Designing a minibinder against a helix-turn-helix protein from Halobacteriales

A binding site that mixes charged and nonpolar groups poses two chemical problems at once. The binder must cover the nonpolar surface closely enough to displace water, and it must offer partners to the charges it approaches. The site on this helix-turn-helix type 11 domain-containing protein from Halobacteriales was of that kind, with acidic and basic side chains lying near proline, valine and tryptophan. The designs were 91-residue minibinders. Every structure and outcome described here came from computation, and no binding was measured.

The target sequence was: MPGRTPSTSTDDVLAIFEDNSDKCEPFTAPQIAKQLQTDIHRNTARNYLQDLESIGELRTKKVGSGRVWWRPCK

The starting binder sequence was: DEYEEEEEEEEENDDRLTIKRKEAFDEENNAWITVWFIYDNDGSVLIHILYKGRIYLVSFTLGSGFSLNMIKDLPPSVRRLVIKLVKEFLQ

A model of the two together, with the target as the first chain:
Amino acid sequence: MPGRTPSTSTDDVLAIFEDNSDKCEPFTAPQIAKQLQTDIHRNTARNYLQDLESIGELRTKKVGSGRVWWRPCK
Amino acid sequence: DEYEEEEEEEEENDDRLTIKRKEAFDEENNAWITVWFIYDNDGSVLIHILYKGRIYLVSFTLGSGFSLNMIKDLPPSVRRLVIKLVKEFLQ
Repeated sequence: MPGRTPSTSTDDVLAIFEDNSDKCEPFTAPQIAKQLQTDIHRNTARNYLQDLESIGELRTKKVGSGRVWWRPCK
Repeated sequence: DEYEEEEEEEEENDDRLTIKRKEAFDEENNAWITVWFIYDNDGSVLIHILYKGRIYLVSFTLGSGFSLNMIKDLPPSVRRLVIKLVKEFLQ
């Protein structure tokens, strides 16, 4: 396989949002953690999501006690 | 950073969120509307609406109910479709 170091990055997270067929689909942190294939904890996934939001790559909204994330359209 | 005014980070309970996707076709503009209803078991609802490459967000609480004023900024044809989808969701 082409080599990446065995570490998860914010680029891996962002790719999940870019691959969905419904552009701008919202996800939760557990959903992202499940799709990363590195068996990471949802808190780790949440940290990546927060980093991406802080630099403007994602938007986020609190829903009750939870939170969703999405990539802005176009 | 919000350390001073709130706990640094609430323990977010994303496992309780449900996301249901719905779609409808806007015949007047020949375009699909896609809507995600994002809700918890405490009655908080976020309606995440995609239409013609734009996102519209509407939040409400089941106990307080949904009102037409919450969607006044949506395009008129989209408003009718959202009302239909919300009625189906609330059933």

In the starting model, an acidic binder loop faced the target's arginines. Binder E12 formed salt bridges with R46 and R67, D14 with R46, and D15 with R42, while binder L17 lay against T28, V63, G66 and R67. The binder's strands covered the rest of the site: W36, I38 and H48 surrounded target P26, S44 and L46 met target V63, and I55 and L57 rested on target W70. Each round added mutations to the best design so far, and these were carried forward only if the result was superior by the score.

Round 1 changed E to Y at position 12 and R to E at position 54. Predicted binding was essentially unchanged, and the starting design stayed. Binder Y12 still lay against target R46 but lacked the glutamate's salt bridges to R46 and R67, while position 54 had no lasting contact in either form. Those salt bridges therefore seemed dispensable, perhaps because an aromatic ring is also a reasonable partner for arginine.

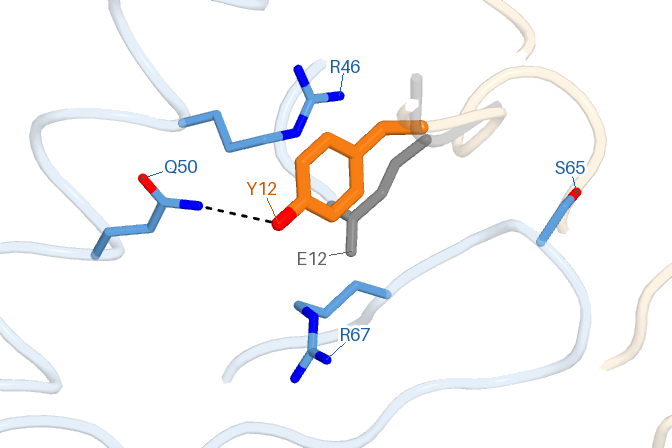
E to Y at binder position 12 near target R46, Q50, S65 and R67, with the old side chain gray, the new one orange and target residues blue. Throughout, dashed lines are the polar contacts of just the one model drawn; the text follows the consensus of the predictions, so the two can differ.

Round 2 changed I to W at position 38, H to E at 48 and I to Y at 55. Computed binding fell sharply. Binder W38 kept target P26 and V68 but lost V63. H48 had donated or accepted a hydrogen bond at the backbone of target C24 and rested against P26 and W70, whereas E48 only grazed C24 and P26. Y55 retained just a trace of contact with target C73. Larger rings and a new charge probably fitted this largely nonpolar patch badly, although the blame could not be divided among them.

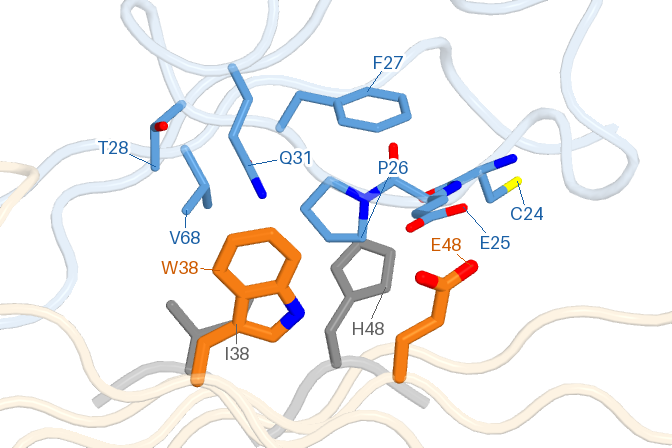
I to W at 38 and H to E at 48, with target residues including C24, P26 and V68.

Round 3 changed I to M at position 19, W to Y at 36 and V to I at 45. Predicted binding held about level. Binder M19 settled against target P26, and I45 remained at the fringe of V63. Y36 kept the tryptophan's contacts with target E25 and P26 but lost D22, suggesting that a smaller aromatic ring could do much of the same work.

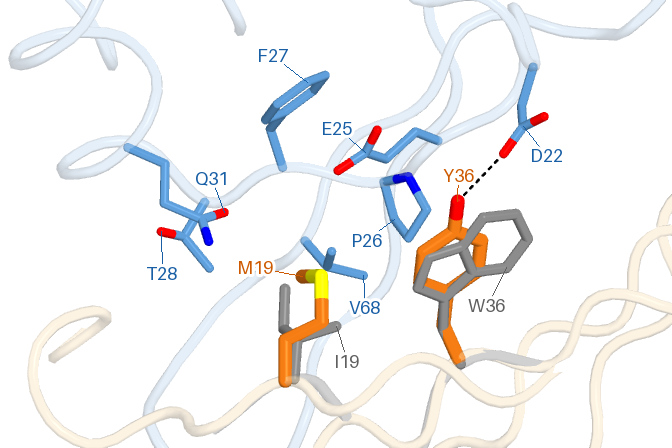
W to Y at 36 and I to M at 19, with target residues including D22, E25 and P26.

Round 4 changed R to F at position 21 and L to V at 57. The pair was predicted to weaken binding. Binder F21 touched target K23 but gave up the salt bridge to D22, and binder W36 also lost its contact with D22. V57 still met target W70, though with a shorter side chain. Either the lost charge pair or a looser fit on the tryptophan could have been responsible.

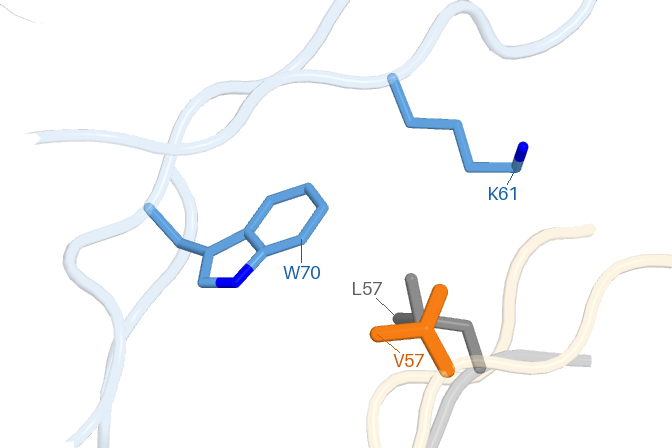
L to V at 57, with target K61 and W70.

Round 5 changed E to P at position 9 and I to V at 55. Computed binding hardly moved. Position 9, in the binder's helix, went from slight contact to none. Binder V55 kept target C24 but lost W70 and C73, while binder L50 gained contact with C24, which may have compensated.

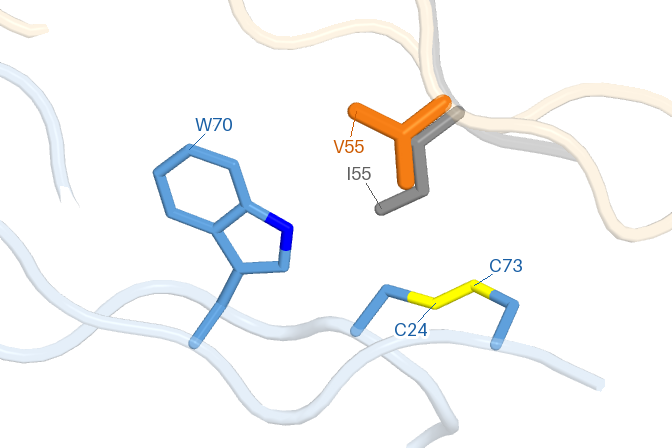
I to V at 55, with target C24, W70 and C73.

Round 6 changed E to Y at position 11 and D to Q at 15. The design was about equal by the score. Binder Y11 reached target N43 and R46, and Q15 replaced the salt bridge to R42 with a hydrogen bond while also touching P30. Meanwhile binder E12 lost R46, and N13 lost its backbone hydrogen bond to target S65. Gains and losses appeared to cancel.

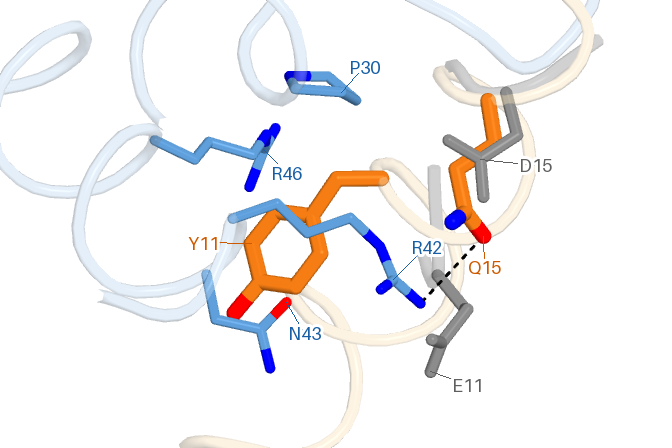
D to Q at 15 and E to Y at 11, with target P30, R42, N43 and R46.

Round 7 changed E to Y at position 12 and G to D at 53. Predicted binding was stronger, and this became the best design so far. Binder Y12 lay against both target R46 and R67. In a binder loop where glycine had offered no side chain, D53 formed a salt bridge with target K23, and binder L50 also came against that lysine. Since Y12 had brought no gain in round 1, the new charge pair was the likelier explanation, but it was never tested alone.

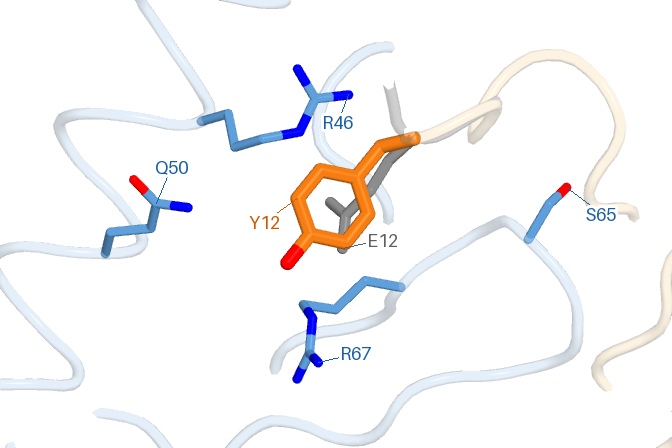
E to Y at 12, with target R46, Q50, S65 and R67.

Round 8, built on the design with Y12 and D53, changed E to N at position 10 and L to V at 46. Computed binding went down. Position 10 had no lasting contact before or after, and binder V46 touched target K61 and V63 just as leucine had. The contacts did not explain the loss, though valine's shorter reach may have loosened the fit.

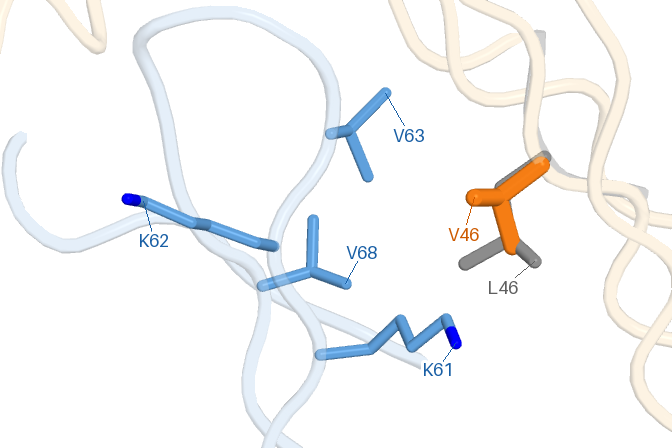
L to V at 46, with target K61, K62, V63 and V68.

Round 9 changed R to E at position 21 and L to M at 46. The result was inferior by the score. Reversing the charge removed the salt bridge to target D22 and put binder E21 near the like-charged E25, a plausible source of repulsion. M46 kept target K61 and V63, but its neighbor S44 lost V63, so the methionine may also have contributed.

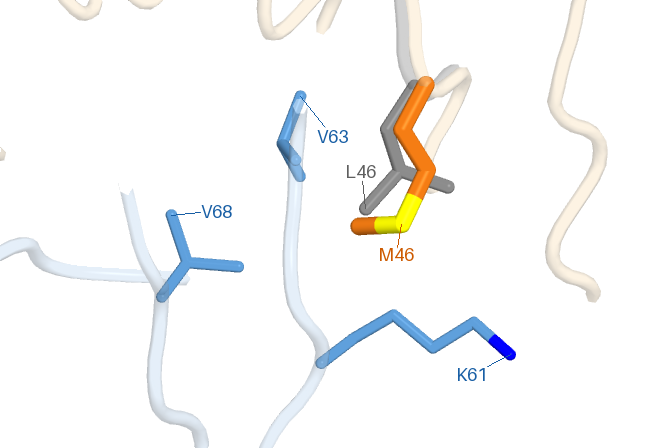
L to M at 46, with target K61, V63 and V68.

Round 10 changed L to D at position 46 and D to I at 53. Predicted binding was weaker. Binder D46 gained a salt bridge with target K61 but placed a carboxylate against nonpolar V63. I53 lost the salt bridge to target K23, and binder H48 lost its hydrogen bond to C24. Every replacement for L46 had now appeared in an inferior design, which suggested that leucine's shape suited the spot, although other mutations had always come with it.

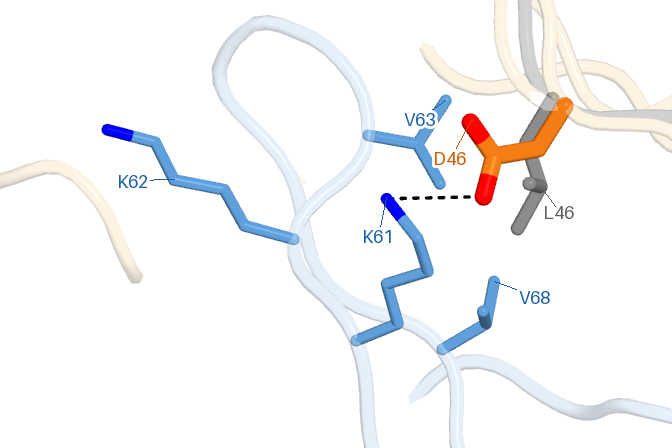
L to D at 46, with target K61, K62, V63 and V68.

Round 11 changed L to Y at position 17 and L to P at 50. Together they were predicted to weaken binding greatly. Binder Y17 made new hydrogen bonds to the backbone of target V63 and G66 but lost R67. P50 touched target C24 in place of K23, and the salt bridge from binder D53 to K23 disappeared. Proline lacks a backbone NH and may have distorted its strand, while tyrosine may have been too bulky for the leucine's place.

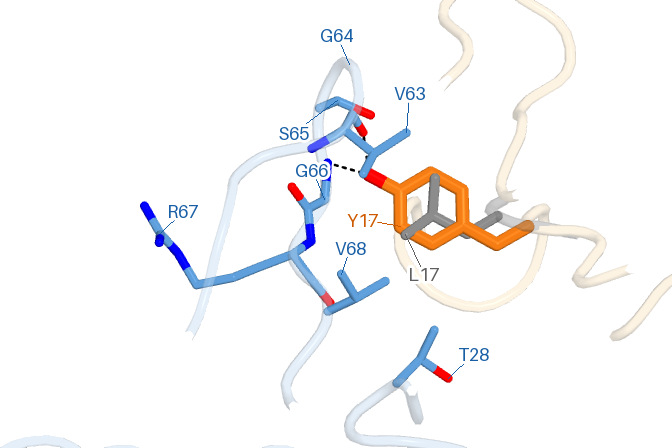
L to Y at 17, with target T28 and V63 through V68.

Round 12 changed E to Y at position 10, T to S at 18 and E to K at 23. Computed binding stayed much the same. Binder positions 10 and 18 made no lasting contact in either form, and the binder's new K23 only brushed target D22. With so little altered at the interface, the neutral result was unsurprising.

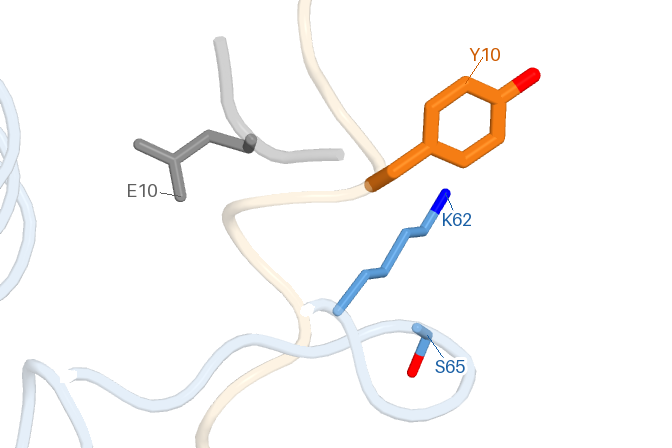
E to Y at 10, with target K62 and S65 and the old binder laid onto the new pose.

Round 13 changed D to L at position 15, L to F at 17 and R to V at 54. Predicted binding declined. Binder L15 touched target P30 and R42 but could offer the arginine neither a charge nor a hydrogen bond, as aspartate or glutamine could. F17 kept the leucine's partners and added target V68, while V54 had no lasting contact. A wider contact surface did not rescue the design, and, as in round 11, an aromatic ring at 17 accompanied a loss.

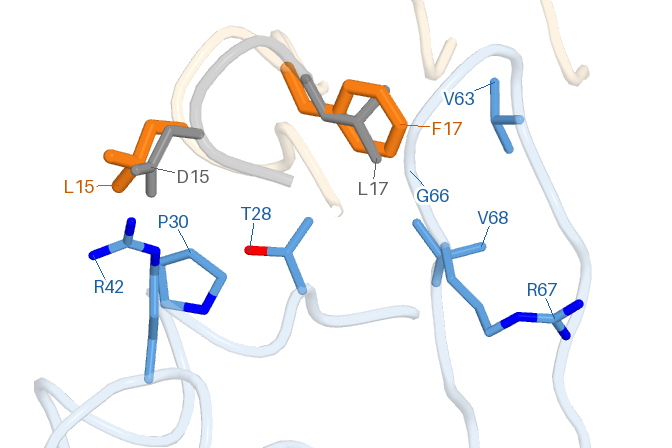
L to F at 17 and D to L at 15, with target residues including P30, R42, V63 and V68.

Round 14 changed E to Y at position 10 and W to V at 36. This design was inferior by the score. Binder V36 reached only target P26, giving up D22 and E25, and binder Y12 and L17 both lost target R67. Y10 again made no lasting contact and had been tolerated in round 12, so valine was the likely cause. Tyrosine's acceptability in round 3 likewise suggested that position 36 needed a broad ring.

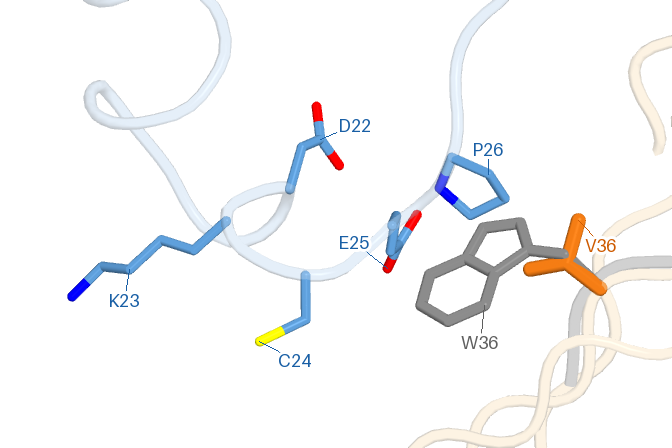
W to V at 36, with target D22 through P26.

Round 15 changed Y to S at position 39 and L to I at 57. Computed binding dropped. Position 39 lost only a marginal contact with target V63, and binder I57 still met W70, so these contacts explained little. As with valine in round 4, a side chain branched close to the backbone may have fitted the tryptophan less well, or removing the tyrosine may have unsettled the binder's own sheet.

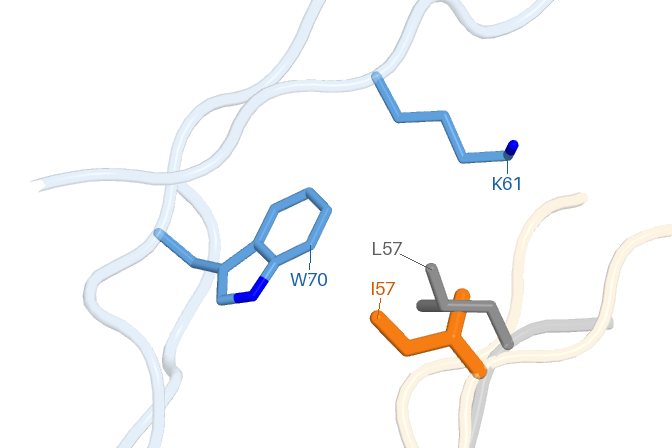
L to I at 57, with target K61 and W70.

Round 16 changed E to D at position 10 and I to L at 38. The mutations were predicted to weaken binding. Position 10 remained out of contact, while binder L38 kept target P26 and V68 but lost V63, just as tryptophan had in round 2. Binder Y12 also lost R67, and N13 lost its hydrogen bond to S65. Isoleucine's particular branching seemed to let it span the nonpolar patch in a way that its isomer could not.

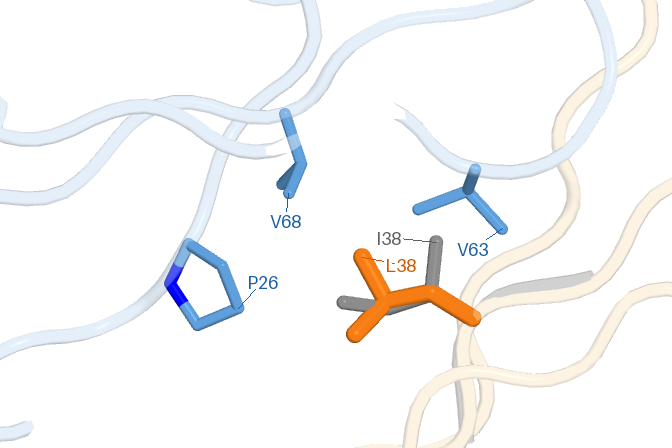
I to L at 38, with target P26, V63 and V68.

Round 17 changed E to Q at position 10, E to N at 11 and Y to W at 39. Predicted binding showed no clear change. Neither new amide had a lasting contact, and binder W39, like the tyrosine before it, only skimmed target V63. These helix charges appeared expendable, and position 39 accepted another large ring.

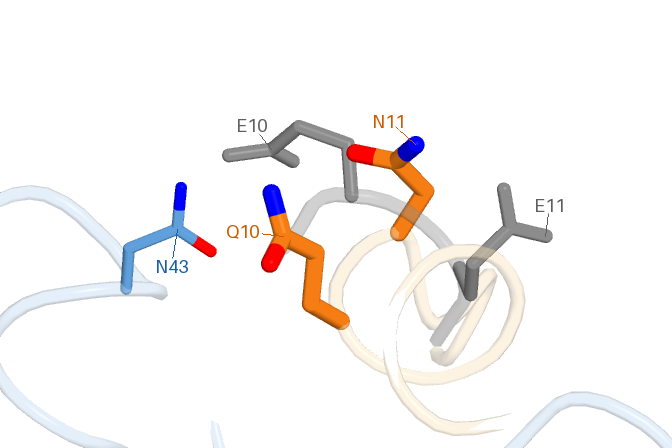
E to N at 11 and E to Q at 10, with target N43.

Round 18 changed E to K at position 23, W to V at 32 and I to V at 55. Computed binding went up, and the mutations were kept. The binder's K23 now formed a salt bridge with target D22, alongside that of binder R21. V55 touched target C24 and W70, where isoleucine in the preceding best design had touched C24 and C73, and binder L50 gained C24. Position 32 made no lasting contact in either form. The lysine and V55 had each appeared in a neutral round, so the gain may have depended on the combination, including an indirect effect of V32.

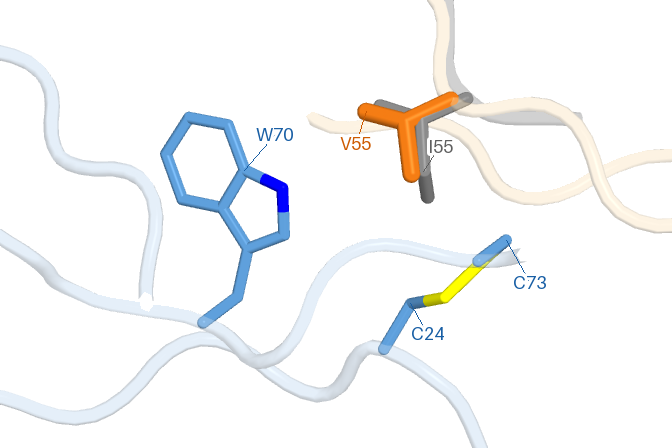
I to V at 55, with target C24, W70 and C73.

The round 18 design was the best overall, with a confidently modelled interface and stronger predicted binding than the start. It differed from the start by Y12, K23, V32, D53 and V55.

Its sequence was: DEYEEEEEEEEYNDDRLTIKRKKAFDEENNAVITVWFIYDNDGSVLIHILYKDRVYLVSFTLGSGFSLNMIKDLPPSVRRLVIKLVKEFLQ

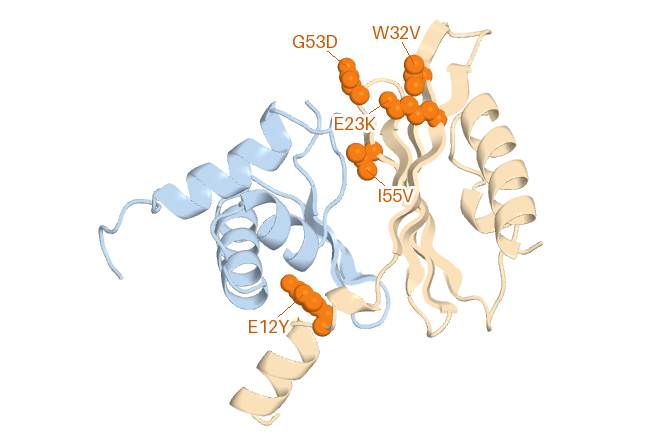
The whole final complex, with the target pale blue, the binder pale orange and the side chains that differ from the start as orange spheres.

Taken together, the predictions favored a closely fitted nonpolar center bordered by complementary charges, although combined mutations left each position's share uncertain. At the center, they favored binder L17, I38 and L46 around target V63, H48 against the C24 backbone, P26 and W70, a small nonpolar residue at 55, and leucine at 57 against W70. Position 36 was best served by an aromatic ring over target E25 and P26. At the border, they favored positive side chains at binder 21 and 23 facing target D22, and aspartate at 53 facing target K23. Toward the target's arginines, the preferred loop kept D14 and a polar residue at 15, with tyrosine accepted at 12. The changes to avoid, by these predictions, were aromatic rings at 17 or 38, acidic residues at 21, 46 or 48, a small residue at 36, proline at 50, and even conservative replacements at 38, 46 and 57.